# Swapping side chains on a minibinder for a Methylophaga helix-turn-helix protein

The binder covers a surface of helices, loops and a little strand on a helix-turn-helix domain protein from Methylophaga. Aromatic side chains lie there among charged ones, and the 94-residue minibinder meets them mainly with its first and fourth helices.

Target sequence: MQKKAKNRAEIIEQLKERMNSFKLTVTHDPLVPEWLAADMLRLKSDVFVEIVLLDDCPLKPIYKSGGRFYRLDDIAEFYETYE

Starting binder: SKRIEYLLETLDSYEAMLEKKAEENPEEIERALRLVREIKSFAENNGGLDLDEIKDLVKELKESVDELFSDDDPDYFTVVNVVGFLYDYFKGLQ

All structures and outcomes here are computed, so better and poorer describe predicted interfaces that no experiment has checked. Each step makes one or two swaps in the current lead, initially the starting binder, and is compared with it.

## R3→M and M17→E

What happens with R3→M and M17→E in the binder's first helix?

Result: The variant is a poorer predicted binder, and its position on the target is uncertain. R3 hydrogen-bonds to the backbone of target G66, which methionine's side chain cannot do. M17 rests against target F22, where glutamate would put a charge beside a nonpolar ring. Either swap could be responsible.

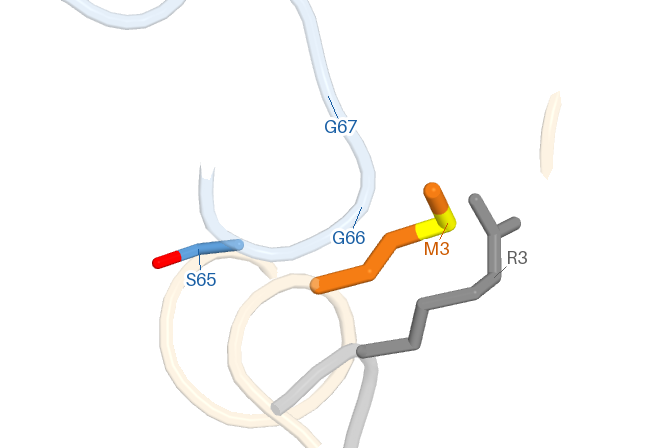
R3→M near target S65, G66 and G67, overlaid on the earlier pose, with the old side chain gray, the new one orange and target residues blue. Here and below, any dashes link polar atoms that lie close in one sampled model; the description keeps to bonds found in a majority of the models.

## D75→R and V80→T

How do D75→R and V80→T, both in the fourth helix, fare?

Result: They bring a large predicted loss, with no reliable placement. Binder D75 forms a salt bridge with target R18, so arginine would replace attraction with repulsion. V80 lies against target K44, and threonine makes that contact more polar. Charge reversal is a plausible cause, though it is not tested alone.

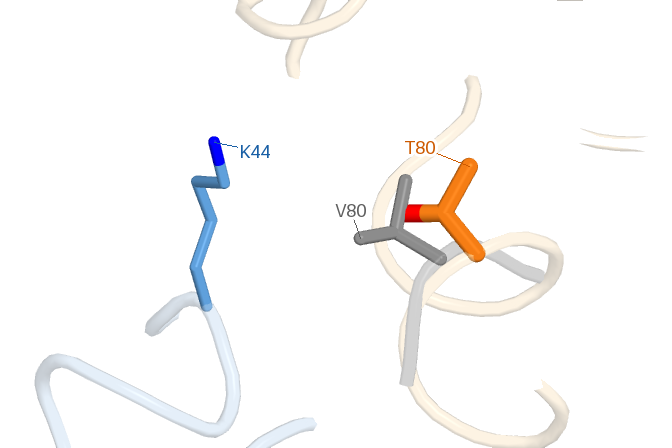
V80→T beside target K44.

## F77→L

What does F77→L do by itself in the fourth helix?

Result: This is a far poorer predicted binder. The ring of binder F77 sits against target R42, L43 and K44, whereas the leucine variant finds no dependable pose. Leucine is hydrophobic too, which suggests that this stretch needs the breadth and flat face of the ring.

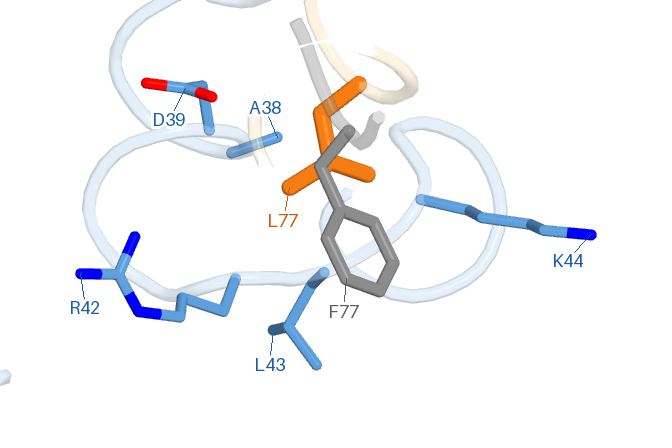
F77→L overlaid on the earlier pose, with target A38, D39, R42, L43 and K44.

## Y6→W and E9→V

What follows from Y6→W and E9→V in the first helix?

Result: The predicted loss is large, and the docking becomes uncertain. Binder Y6 touches target P33, G67 and F69, a space that tryptophan might overfill. E9 leans on target L24; valine is shorter and less suited to a helix. The two effects cannot be separated.

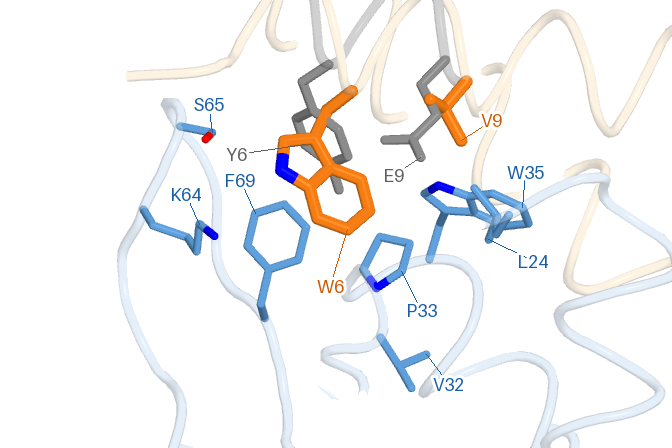
Y6→W and E9→V overlaid on the earlier pose, among target residues including L24, P33, W35 and F69.

## Y76→H and F77→L

How does the fourth helix take Y76→H together with F77→L?

Result: The pair makes a much poorer predicted binder, without a trustworthy pose. Binder Y76 and F77 both contact target K44, and both swaps reduce the nonpolar surface offered to it. Since F77→L causes a large predicted loss alone, this step says little about histidine at 76.

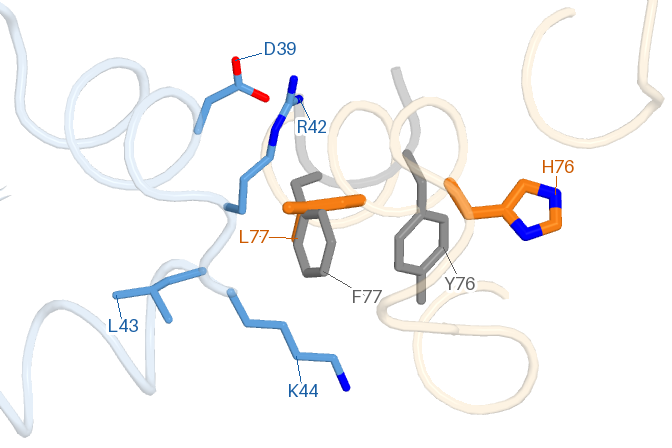
F77→L and Y76→H with target D39, R42, L43 and K44.

## S13→D and V80→I

What comes of S13→D in the first helix and V80→I in the fourth?

Result: A large predicted loss follows, and no clear binding arrangement emerges. Binder S13 fits against target F22 and W35 and hydrogen-bonds to the F22 backbone. Aspartate would bring bulk and charge to these rings, which seems more disruptive than isoleucine's extra carbon beside target K44, but neither swap is isolated.

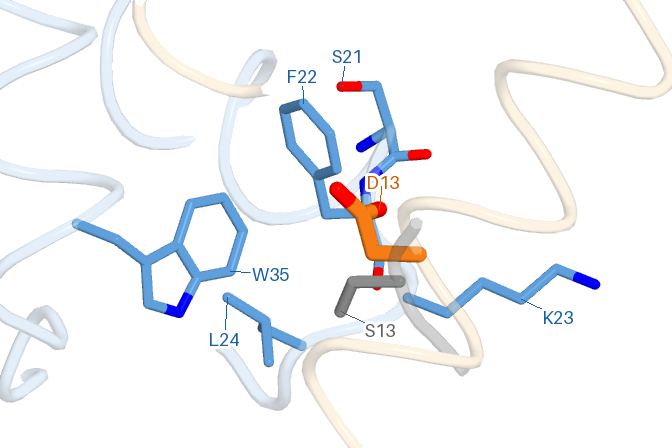
S13→D overlaid on the earlier pose, with target S21, F22, K23, L24 and W35.

## K2→S

What is the effect of K2→S at the start of the first helix?

Result: The design is a far poorer predicted binder, with its placement in doubt. Binder K2 reaches target S65, and serine may be too short to do so. That modest contact does not explain the size of the loss.

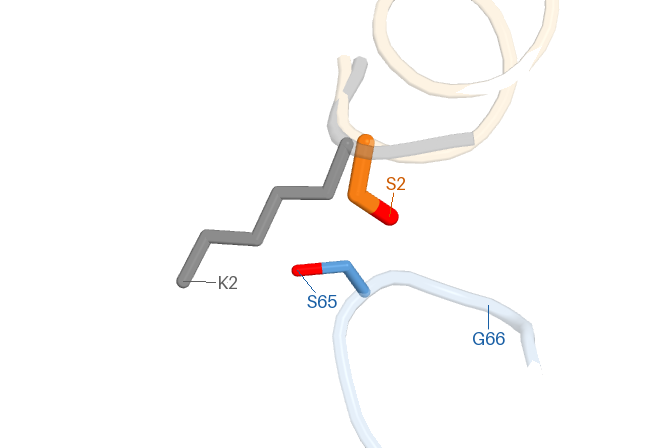
K2→S overlaid on the earlier pose, near target S65 and G66.

## E9→D and N81→A

Where do E9→D in the first helix and N81→A in the fourth leave the design?

Result: They produce a large predicted loss and an unreliable pose. Binder N81 touches target W35, K44 and S45, hydrogen-bonding to the backbones of L43 and S45 and to the S45 side chain. Alanine lacks the amide for that network. This is the likelier cause, although shortening E9 beside target L24 may contribute.

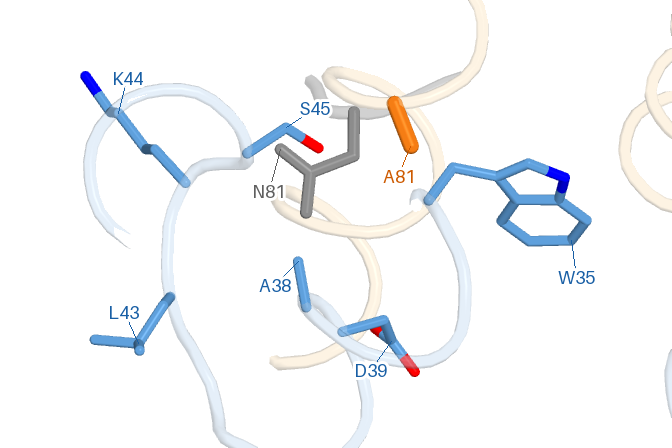
N81→A overlaid on the earlier pose, among target residues including W35, L43, K44 and S45.

## A16→D and V82→F

What about A16→D in the first helix with V82→F in the fourth?

Result: This variant is a much poorer predicted binder and cannot be placed with confidence. Binder A16 touches target K23, and V82 meets target W35. Aspartate could pair with the lysine but tends to destabilize helices, while phenylalanine may crowd the tryptophan. The blame could lie with either.

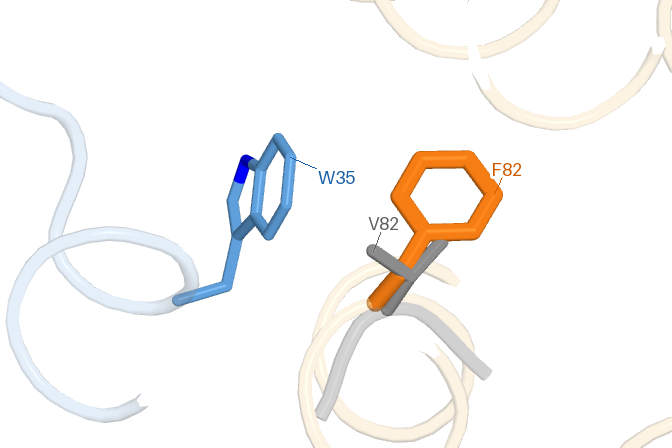
V82→F beside target W35.

## S13→A

What does S13→A alone do in the first helix?

Result: The outcome is a large predicted loss, with no settled pose. Alanine should fit where binder S13 meets target F22 and W35, but it lacks the hydroxyl that can bond to the F22 backbone. That bond may matter with the rest of the interface as it stands.

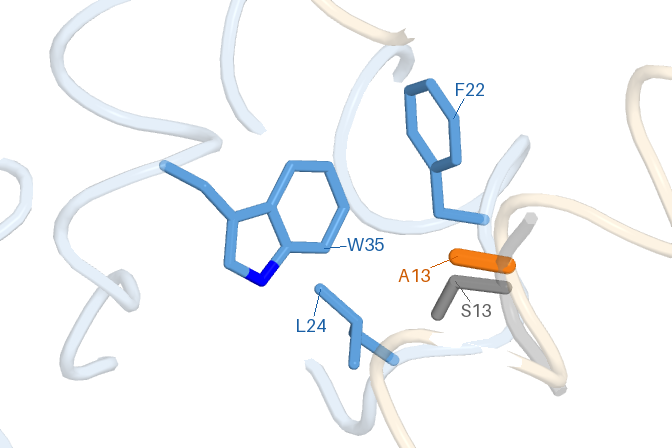
S13→A overlaid on the earlier pose, with target F22, L24 and W35.

## D75→E and F77→Q

How do D75→E and F77→Q play out in the fourth helix?

Result: Together they give a far poorer predicted binder whose docking is unresolved. Glutamate keeps the charge that pairs binder D75 with target R18, but changes its reach. Glutamine removes the ring lying against target R42, L43 and K44. Losing that ring is the likelier cause, given the leucine result.

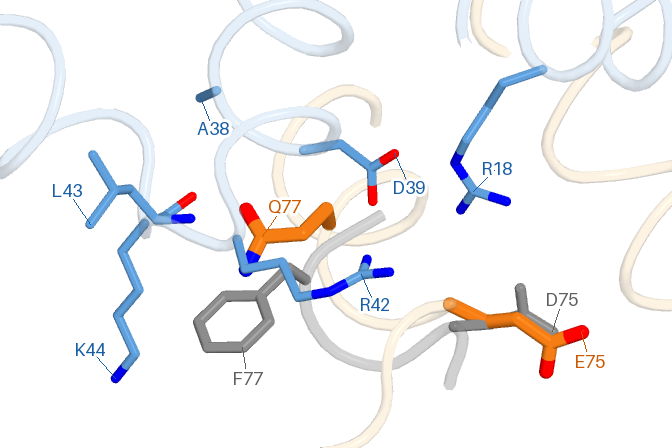
F77→Q and D75→E overlaid on the earlier pose, with target residues including R18, R42, L43 and K44.

## S13→A and F77→Y

What happens when S13→A in the first helix accompanies F77→Y in the fourth?

Result: The pair is a better predicted binder and becomes the current lead. Binder A13 still touches target F22 and W35, without the hydrogen bond. Y77 keeps the contacts with target R42, L43 and K44 and also reaches D39. Elsewhere, binder N81 gains a hydrogen bond to the target W35 backbone, while R3 stops packing against target G66.

Because S13→A alone is a large predicted loss, tyrosine makes the difference on this background, perhaps by keeping the ring while extending a polar tip. Whether alanine helps alongside it is untested.

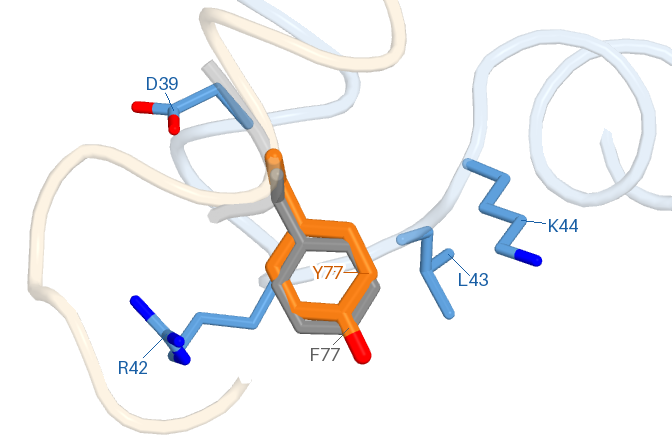
F77→Y with target D39, R42, L43 and K44.

## P74→I and Y77→D

What do P74→I, in the loop before the fourth helix, and Y77→D do?

Result: The predicted loss is large, leaving no credible pose. The backbone of binder P74 hydrogen-bonds to target R18, and proline's rigidity may hold it in place. Aspartate at 77 removes the ring and puts a negative charge near target D39. Both could hurt.

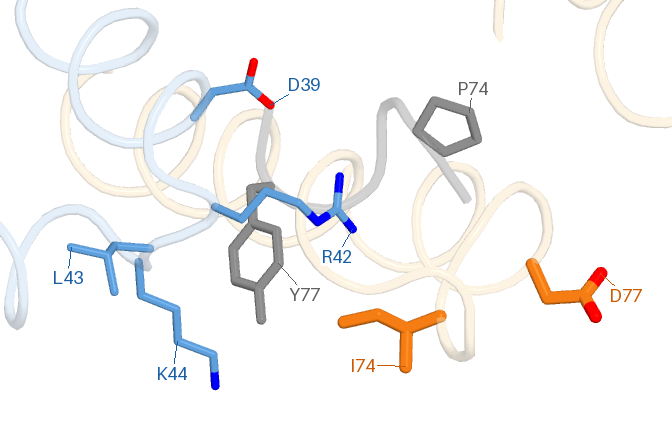
Y77→D and P74→I overlaid on the earlier pose, with target D39, R42, L43 and K44.

## F85→Y

How does F85→Y, farther along the fourth helix, affect the design?

Result: It is a predicted gain, and the swap joins the current lead. Neither phenylalanine nor tyrosine at binder position 85 makes a lasting contact with the target, so contacts do not explain the gain. An effect on the binder's own fold or surface is possible.

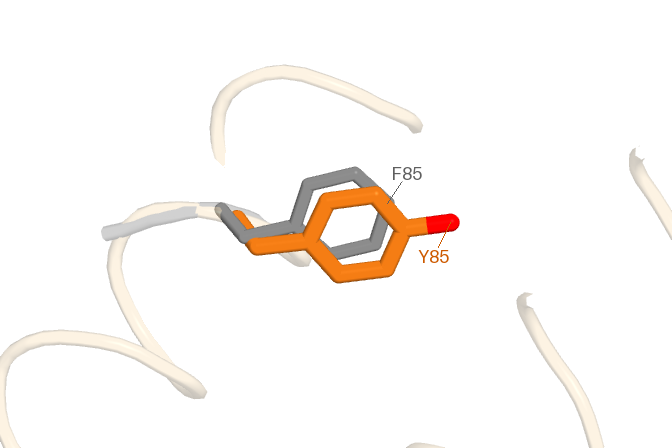
F85→Y, with no target residue close enough to be drawn.

## Y77→H

What does Y77→H do in the fourth helix?

Result: Histidine makes a far poorer predicted binder, with no convincing placement. Binder Y77 spans target D39, R42, L43 and K44, and the smaller, more polar ring probably cannot cover that stretch. Aromatic character alone appears insufficient.

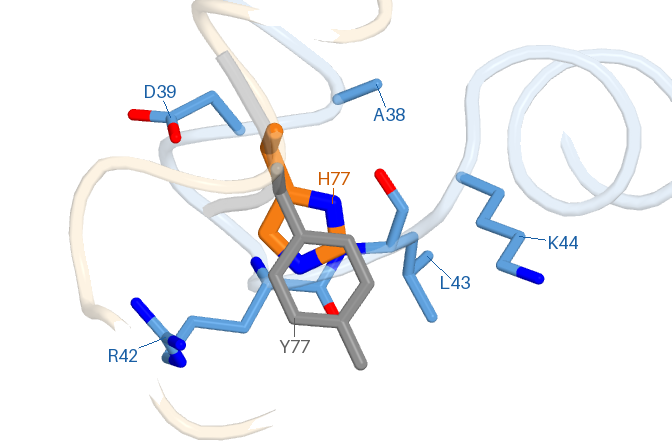
Y77→H overlaid on the earlier pose, with target A38, D39, R42, L43 and K44.

## N25→F and T78→A

What comes of N25→F in a binder loop and T78→A in the fourth helix?

Result: The variant is a better predicted binder, and both swaps enter the current lead. Position 25 has no steady contact with the target before or after. Binder T78 hydrogen-bonds to target R18 and D39 and touches F22 and W35. A78 gives up the side-chain bonds and the W35 contact, but rests against F22 and D39 and keeps the backbone bond to D39.

Binder M17 now also reaches target W35, D75 meets F22, and Y6 trades P33 for K64. A smaller, helix-friendly side chain may let the surfaces settle together, though neither swap can be credited alone.

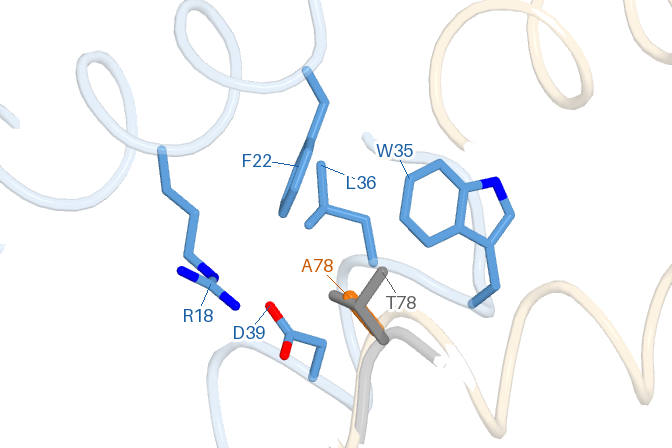
T78→A with target R18, F22, W35, L36 and D39.

## Which design comes out best?

The best design carries S13→A, N25→F, F77→Y, T78→A and F85→Y. It is a far better predicted binder than the start, with a confidently modelled interface.

Final binder: SKRIEYLLETLDAYEAMLEKKAEEFPEEIERALRLVREIKSFAENNGGLDLDEIKDLVKELKESVDELFSDDDPDYYAVVNVVGYLYDYFKGLQ

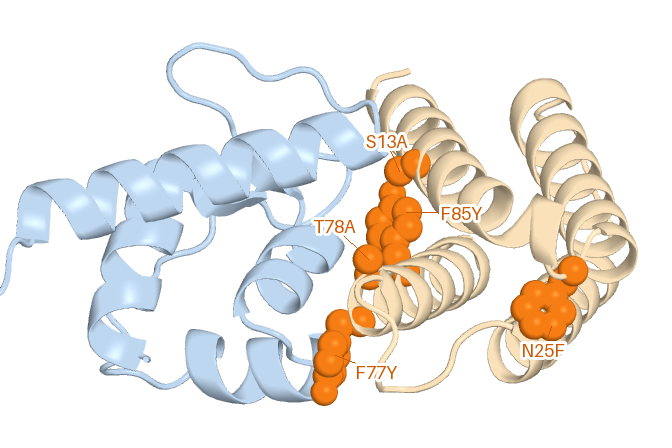
The whole final complex, with the target pale blue, the binder pale orange and side chains that differ from the start as orange spheres.

## What does this target want from a binder?

The predictions most clearly favor a large aromatic ring at binder position 77, against target R42, L43 and K44, with tyrosine also reaching D39. Leucine and histidine each bring large predicted losses, as do pairs containing glutamine or aspartate there.

Around it, the favored design has an amide at 81 bonding to the target backbone and S45, an aspartate at 75 paired with R18, and Y76 and V80 against K44. Target F22 and W35 are covered by the binder's small A13 and A78 and nonpolar M17 and V82, while Y6 lies against F69. Support for these choices comes mostly from contacts and paired swaps, so it is less firm.

The predictions favor keeping K2 and including Y85, for reasons that remain unclear. They argue against shrinking the ring at 77 and, more tentatively, against removing the amide at 81, reversing the charge at 75, or adding charge or bulk beside target F22 and W35. They also favor judging swaps in combination: alanine at 13 is a predicted loss with F77, yet part of a predicted gain with Y77.